# Substitutions in a minibinder against a YozE SAM-like protein

The target is a YozE SAM-like domain-containing protein from Bacilli.

Target sequence: MSNKNEHGFWEWLQIDYFSRFPDATNDDVTKFLLRFTEASKNSTKEGSKIIEELFEEERKRRKGR

Starting binder sequence: MNILDFLRSIIQMARRASPEEAEKIIELMNLISDDIAENQGVDDRARRRVHALLDRVKVASIDEALRYLEEIVDILEADRRARRAAQ

The two are predicted to dock like this:
């Protein structure tokens, strides 16, 4: 029985980010979340699709560092 | 790190940021604070206090907004502590 609402959307997203990138800093996740807010303003896509695209971009960006 | 510790961290980040970046961080914090207040079992009295402060953030200077957001985090931390103590 999973209940995403106990954590809220943003807390769940922060947890998911660190699960994928455990060595990331608060600065890294803050910039990621800011990119999500900006992308959401400029797109009609579902939030889940925006998130998946941003995680893929983040993975590539961090790999190229 | 729990979301409330994260909010305190990004308040300090906003204090060091350019005004343009600080405004974006404040907007993000508004979204996060509202989500916590509505979706994490926050007591109705605490939620109303948070929403009243969020309304003030919308019309505040950056410095005032960050002070209001610190107060919001304090309210949410106290609420979590009270709920855990009642378990």
């Amino acid at each position: 029985m999973s209940n995403k609402n106990e954590h809220g959307f943003w807390e769940w997203l922060q947890i998911d980010y660190f699960s994928r990138f455990p060595d990331a800093t608060n600065d890294d996740v803050t910039k990621f979340l800011l990119r999500f807010t900006e992308a959401s303003k400029n797109s009609t896509k579902e939030g889940s699709k925006i998130i998946e695209e941003l995680f893929e971009e983040e993975r590539k960006r961090r790999k190229g560092r | 790190m729990n979301i409330l510790d994260f909010l305190r961290s990004i308040i300090q980040m906003a204090r060091r940021a350019s005004p343009e970046e600080a405004e974006k961080i404040i907007e993000l914090m508004n979204l996060i604070s509202d989500d916590i207040a509505e979706n994490q079992g926050v007591d109705d009295r605490a939620r109303r206090r948070v929403h009243a402060l969020l309304d003030r953030v919308k019309v505040a200077s950056i410095d005032e907004a960050l002070r209001y957001l610190e107060e919001i985090v304090d309210i949410l931390e106290a609420d979590r502590r009270a709920r855990r103590a009642a378990q």

All structures and binding outcomes here are computed predictions, not measurements.

## Mutant 1: M13N

M13N, in the binder's first helix, scores about level with the starting design, which remains the baseline. Met13 rests against target Asp27 and Thr30, whereas the shorter Asn13 keeps no consistent contact with the target. Losing that packing costs little, which suggests that methionine gains little from this polar patch.

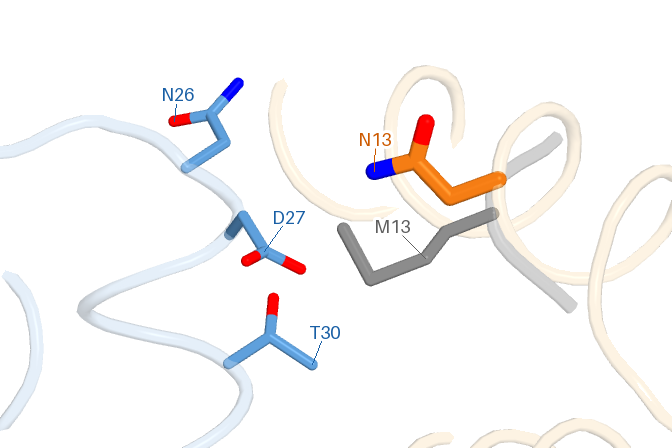
M13N beside target Asn26, Asp27 and Thr30, with the old side chain in gray, the new one in orange and target residues in blue. The close-ups each come from a single predicted structure, whose polar contacts are dashed; some don't hold up in repeat predictions, and the text doesn't count them.

## Mutant 2: F6L

With F6L, the modelled interface improves greatly, and this mutant becomes the baseline. Phe6, in the first helix, lies against target Gln14, Asn26, Val29, Thr30 and Leu33. Leu6 keeps only Gln14, Asn26 and Val29, but contacts appear elsewhere: binder Ser9 packs against target Asn26, binder Arg16 forms a salt bridge with target Asp27, and binder Ile25 meets target Leu34. A smaller side chain that is still hydrophobic may let the helices settle more favorably against the target.

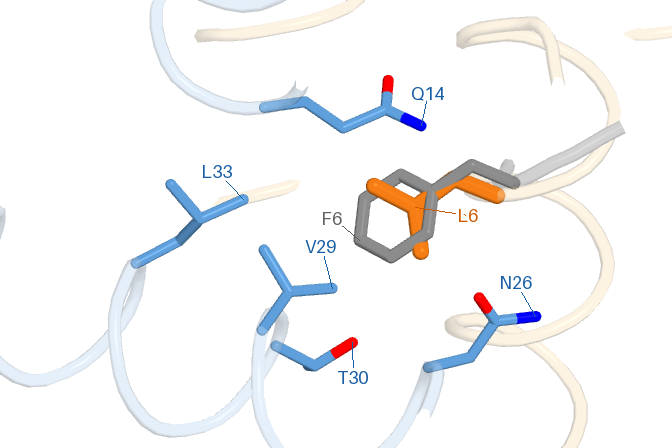
F6L among target Gln14, Asn26, Val29, Thr30 and Leu33.

## Mutant 3: P19E

P19E makes no appreciable difference to predicted binding and is not kept. Neither Pro19 nor Glu19, in the binder's second helix, holds a contact with the target, so the added charge probably sits too far from the interface to matter.

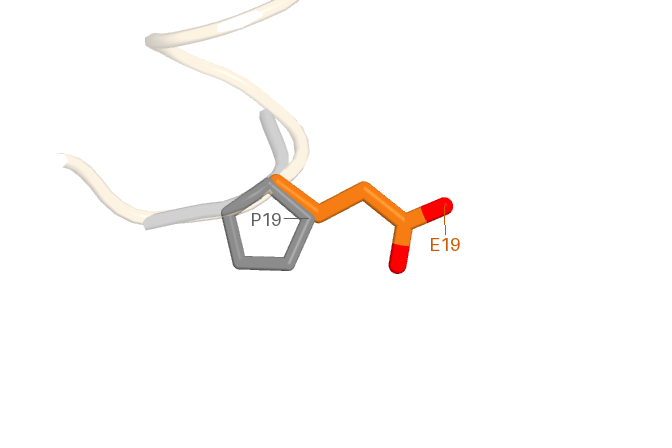
P19E, with no target residue near enough to be drawn.

## Mutant 4: R16K and L28A

The mutant carrying R16K and L28A scores far below the baseline and is dropped. In the baseline, Arg16 of the first helix pairs with target Asp27, and Leu28 of the second nestles against target Trp10, Leu33 and Leu34. The mutant cannot be placed reliably on the target, so its contacts are unknown. Alanine would leave much of that hydrophobic patch uncovered, and lysine keeps the charge with a different reach, but their effects cannot be separated.

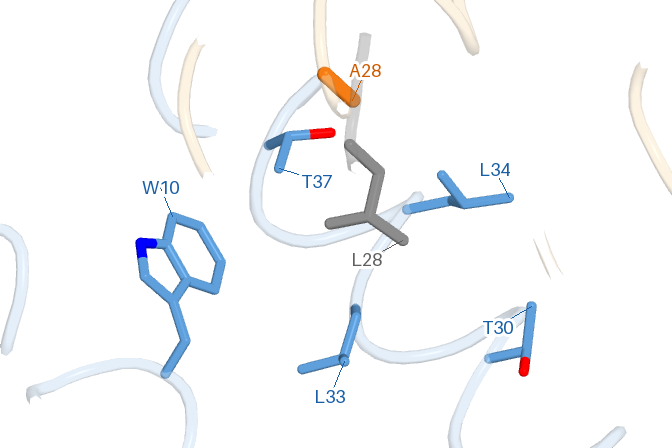
L28A with target Trp10, Thr30, Leu33, Leu34 and Thr37.

## Mutant 5: M13Q

M13Q is more likely to bind, by the model, and joins Leu6 in the baseline. Like methionine, Gln13 lies against target Asp27 and Thr30, but it also hydrogen-bonds to both. The backbone of binder Met1 gains a hydrogen bond to target Gln14 as well. Glutamine appears to combine a reach close to methionine's with an amide suited to these polar partners. Asparagine offers the same amide on a chain one carbon shorter, which may be why it brings no gain.

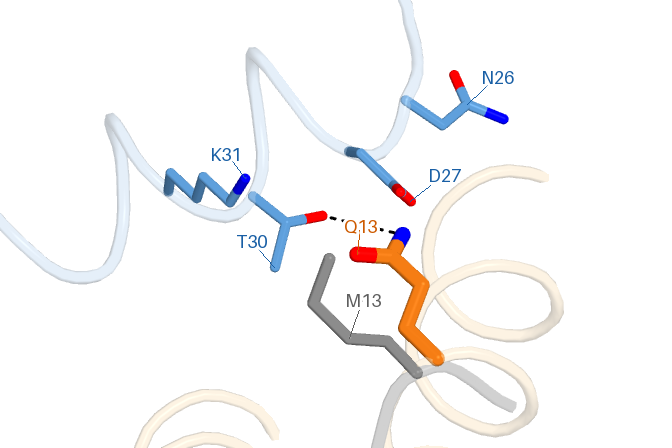
M13Q next to target Asn26, Asp27, Thr30 and Lys31.

## Mutant 6: K24R

K24R scores on a par with the baseline, so Lys24 stays. This second-helix lysine only grazes target Leu34, and arginine brushes both Leu34 and Glu38 of the target without forming a salt bridge. Binder Gln13 gains a hydrogen bond to the backbone of target Asn26, with no evident benefit. Position 24 seems too peripheral for an exchange of positive residues to count.

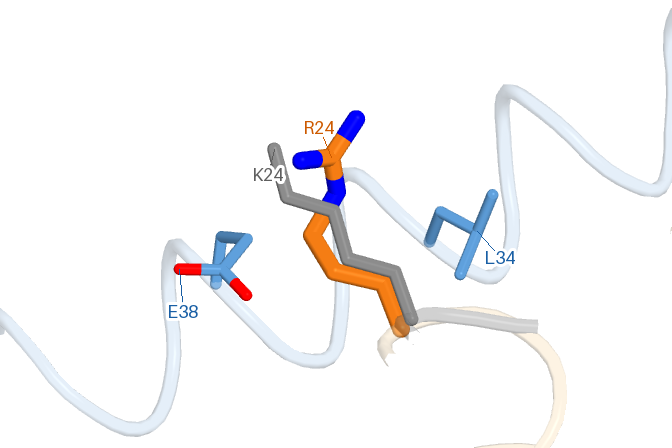
K24R near target Leu34 and Glu38.

## Mutant 7: Q13L and E27V

When Q13L and E27V are combined, the modelled interface deteriorates sharply, and neither is retained. Leu13 still touches target Thr30, but its side chain cannot hydrogen-bond to that residue or to target Asp27. In the second helix, Val27 gives up the salt bridge from Glu27 to target Lys41. Binder Met1 also loses its backbone bond to target Gln14. Both substitutions replace a paired polar group with hydrocarbon, so either could account for much of the decline.

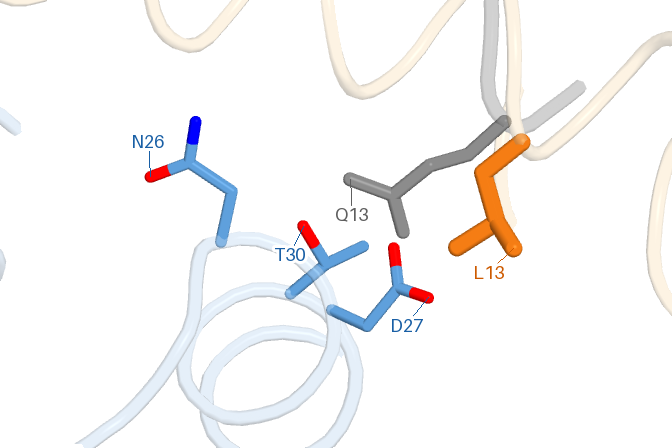
Q13L alongside target Asn26, Asp27 and Thr30.

## Mutant 8: M1L

M1L leaves the design about as likely to bind, by the model, and the baseline stands. Met1, in the binder's N-terminal loop, leans on target Phe18 and Asn26 and hydrogen-bonds through its backbone to target Gln14. Leu1 keeps just a glancing contact with Gln14. Contacts made by a chain end, which is often mobile, may be worth less than they look in a static structure.

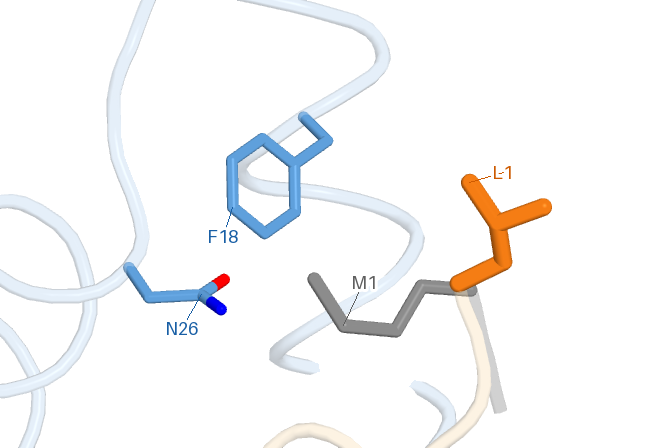
M1L with target Phe18 and Asn26.

## Mutant 9: Q13V

Q13V scores far below the baseline, which keeps its glutamine. Val13 only skims target Asp27, and the hydrogen bonds to target Asp27 and Thr30 disappear. The backbone hydrogen bond to target Gln14 shifts from binder Met1 to binder Ile3. Valine is short and nonpolar, and its branching near the backbone is unfavorable in helices, so it may unsettle the first helix as well as forfeit the polar contacts.

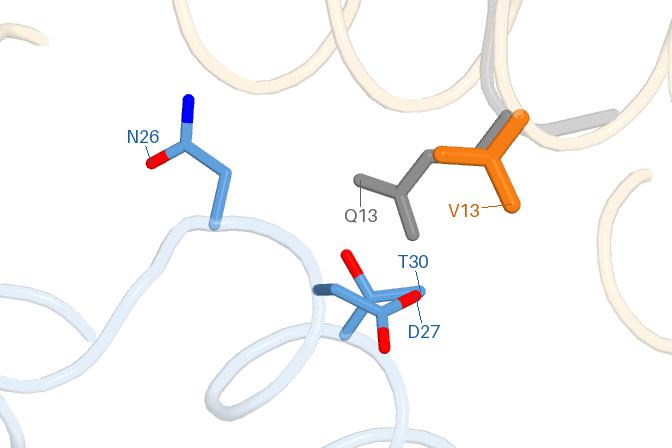
Q13V beside target Asn26, Asp27 and Thr30.

## Mutant 10: Q13Y and I32G

Together, Q13Y and I32G make the design much less likely to bind, by the model, and both are discarded. The baseline has Gln13 bonded to target Asp27 and Thr30, and Ile32 of the second helix against target Trp10. No dependable arrangement of the mutant complex emerges. Tyrosine may be too bulky for the polar site, while glycine removes a hydrophobic side chain and tends to loosen a helix. The result does not show which matters more.

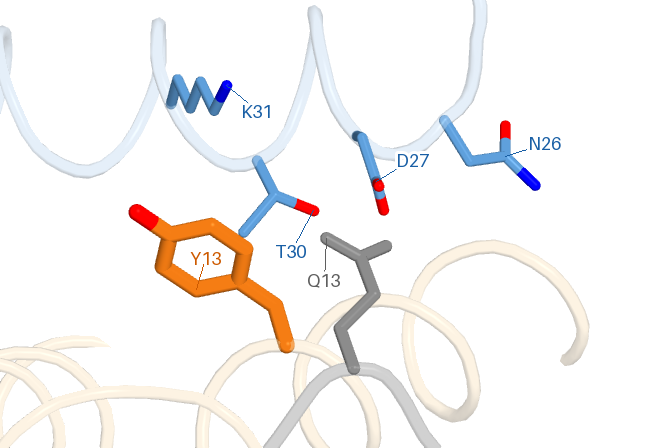
Q13Y with target Asn26, Asp27, Thr30 and Lys31.

## Mutant 11: S9H

With S9H, in the first helix, the modelled interface deteriorates, so serine is retained. Ser9 touches and hydrogen-bonds to target Asn26. His9 still touches it but bonds to target Asp27 instead. Meanwhile, binder Gln13 stops packing against Asp27, and binder Met1 loses its backbone bond to target Gln14. The larger ring plausibly competes for space with Gln13, one helical turn away.

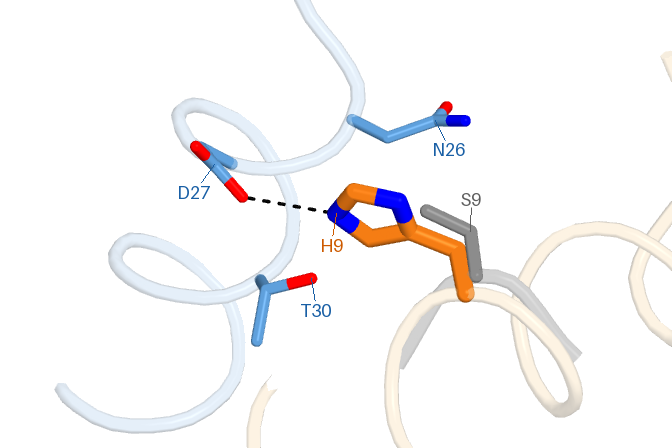
S9H near target Asn26, Asp27 and Thr30.

## Mutant 12: Q13N and Q40G

Q13N paired with Q40G scores below the baseline and is not carried forward. Asn13 scarcely reaches target Asp27 and lacks glutamine's hydrogen bonds. In a binder loop, Gln40 contacts target Gly8 and bonds to target Glu11, whereas Gly40 merely brushes target Glu6 and Gly8. Binder Asp35 gains contact with target Phe9, but target Asn26 loses its packing with binder Met1 and its hydrogen bond with binder Ser9. The outcome fits asparagine being too short, though the glycine may contribute.

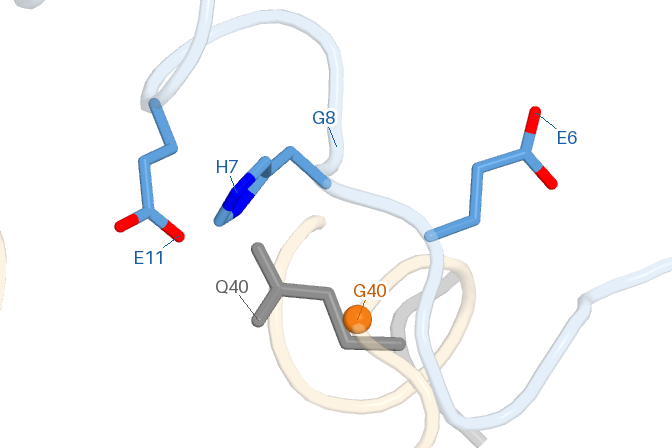
Q40G beside target Glu6, His7, Gly8 and Glu11.

## Mutant 13: I3K

I3K is far less likely to bind, by the model, and is set aside. Ile3, early in the first helix, lies against target Glu11 and makes a backbone hydrogen bond to it. Lysine might seem a natural partner for that glutamate, yet the mutant has no trustworthy placement on the target. One possibility is that this position, close to target Trp10, needs a hydrophobic side chain and tolerates a partly buried charge poorly.

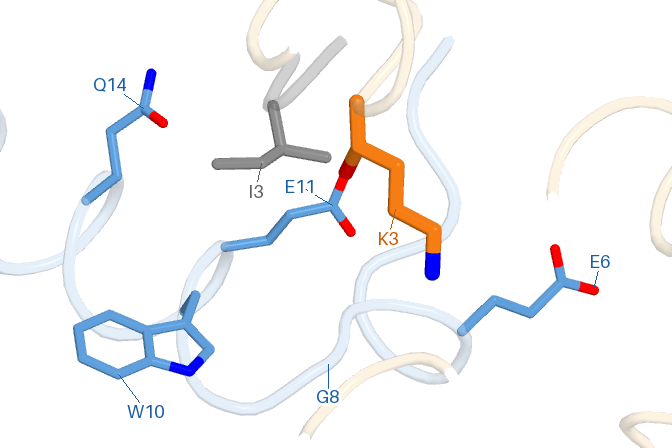
I3K among target Glu6, Gly8, Trp10, Glu11 and Gln14.

## Mutant 14: L6F and L28V

Under L6F and L28V, the modelled interface deteriorates greatly, and both leucines stay in the baseline. Phe6 keeps target Asn26 and Val29 but trades target Gln14 for Leu33. Val28 keeps target Leu33 and Leu34 and adds Thr37, while losing target Trp10. A bulkier residue on one helix and a shorter one on the other may spoil the fit, although this mutant cannot apportion the loss.

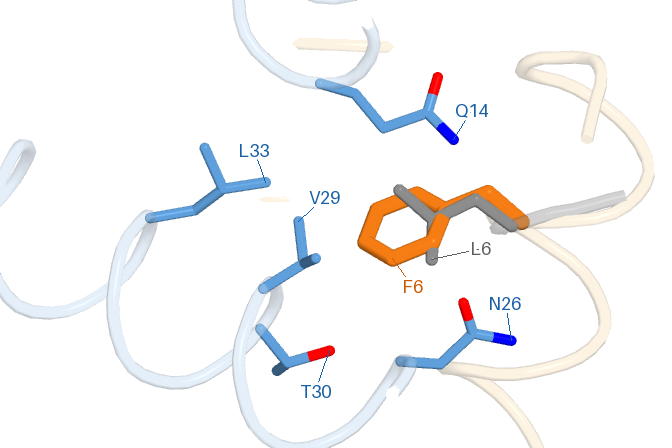
L6F with target Gln14, Asn26, Val29, Thr30 and Leu33.

## Mutant 15: D35I

D35I scores far below the baseline and is rejected. Asp35, in the second helix, hydrogen-bonds to the backbone of target Phe9 and Trp10 and sits against Trp10. With isoleucine, the binder's position is too uncertain for contacts to be read. These target residues begin a helix, where exposed backbone NH groups welcome a carboxylate. An isoleucine side chain cannot accept their hydrogen bonds, which probably explains the drop.

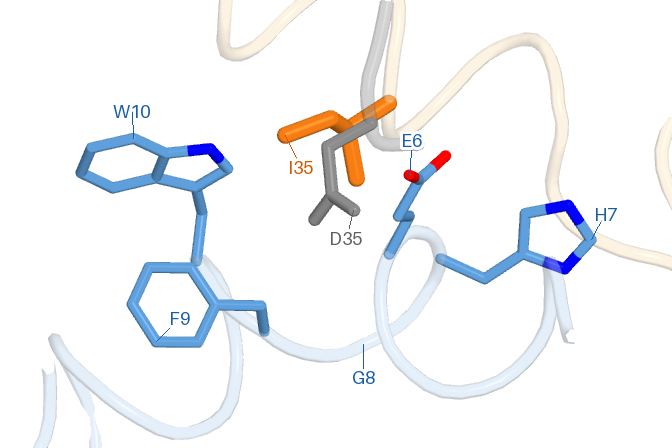
D35I next to target Glu6, His7, Gly8, Phe9 and Trp10.

## Mutant 16: L4F and Q40P

L4F with Q40P scores above the baseline, and both substitutions are carried forward. Position 4, in the first helix, has no lasting target contact as either leucine or phenylalanine. Pro40 abandons the contacts that Gln40 makes with target Gly8 and Glu11. Elsewhere, binder Gln13 gains a hydrogen bond to the backbone of target Asn26, and binder Met1 loses its backbone bond to target Gln14. These contacts do not explain the gain. Proline might stiffen the loop, or phenylalanine might improve the binder's internal packing, but neither is tested alone.

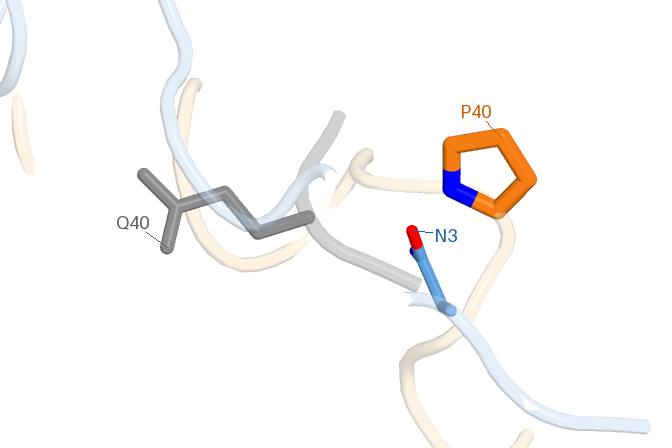
Q40P near target Asn3, with the old binder laid onto the new pose.

## Mutant 17: L6F

L6F on its own makes the design less likely to bind, by the model, so Leu6 remains. Phe6 keeps leucine's contacts with target Gln14, Asn26 and Val29 and adds target Leu33. Along the same helix, however, binder Ile3 loses target Gln14, binder Ile10 loses target Thr30, and binder Gln13 loses its bond to the backbone of target Asn26. In agreement with mutant 2, the ring seems to touch more of the target at its neighbors' expense.

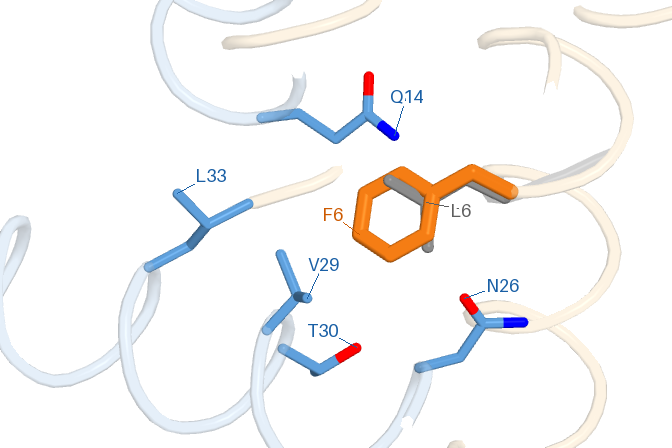
L6F amid target Gln14, Asn26, Val29, Thr30 and Leu33.

## The final design: L4F, F6L, M13Q and Q40P

Mutant 16 is the best design overall. It carries L4F, F6L, M13Q and Q40P, scores far above the starting design, and has a confidently predicted interface.

Final binder sequence: MNIFDLLRSIIQQARRASPEEAEKIIELMNLISDDIAENPGVDDRARRRVHALLDRVKVASIDEALRYLEEIVDILEADRRARRAAQ

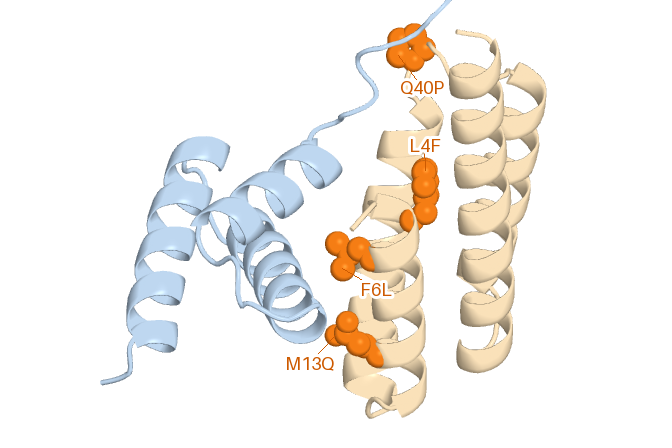
The whole final complex, with the target in pale blue, the binder in pale orange and the side chains that differ from the start as orange spheres.

## What this target wants from a binder

On the binder's first helix, the predictions favor side chains matched in both size and polarity to the target surface. Leucine suits position 6, against target Gln14, Asn26 and Val29, better than phenylalanine does. Position 13 does best with glutamine, apparently long and polar enough to hydrogen-bond to target Asp27 and Thr30. Small Ser9 is preferred to histidine beside target Asn26, and hydrophobic Ile3 to lysine beside target Glu11.

On the second helix, the predictions favor Asp35 as a hydrogen-bond acceptor for the target backbone at Phe9. Binder Leu28, Leu31 and Ile32 cover target Trp10 with aliphatic side chains, and Leu28 extends to target Leu33 and Leu34. Salt bridges join binder Arg16, Glu27, Arg80 and Arg84 to target Asp27, Lys41, Glu11 and Glu6, respectively. These hydrophobic contacts and salt bridges look worth preserving, though no single substitution isolates their value.

Binder positions 1, 19 and 24 tolerate the substitutions tried, and Phe4 and Pro40 are favored as a pair without steady target contacts of their own. By the model, the things to avoid are extra bulk at binder positions 6 and 9, a short or nonpolar residue at 13, lysine at 3, a hydrophobic replacement for Asp35 and, more tentatively, smaller side chains around target Trp10.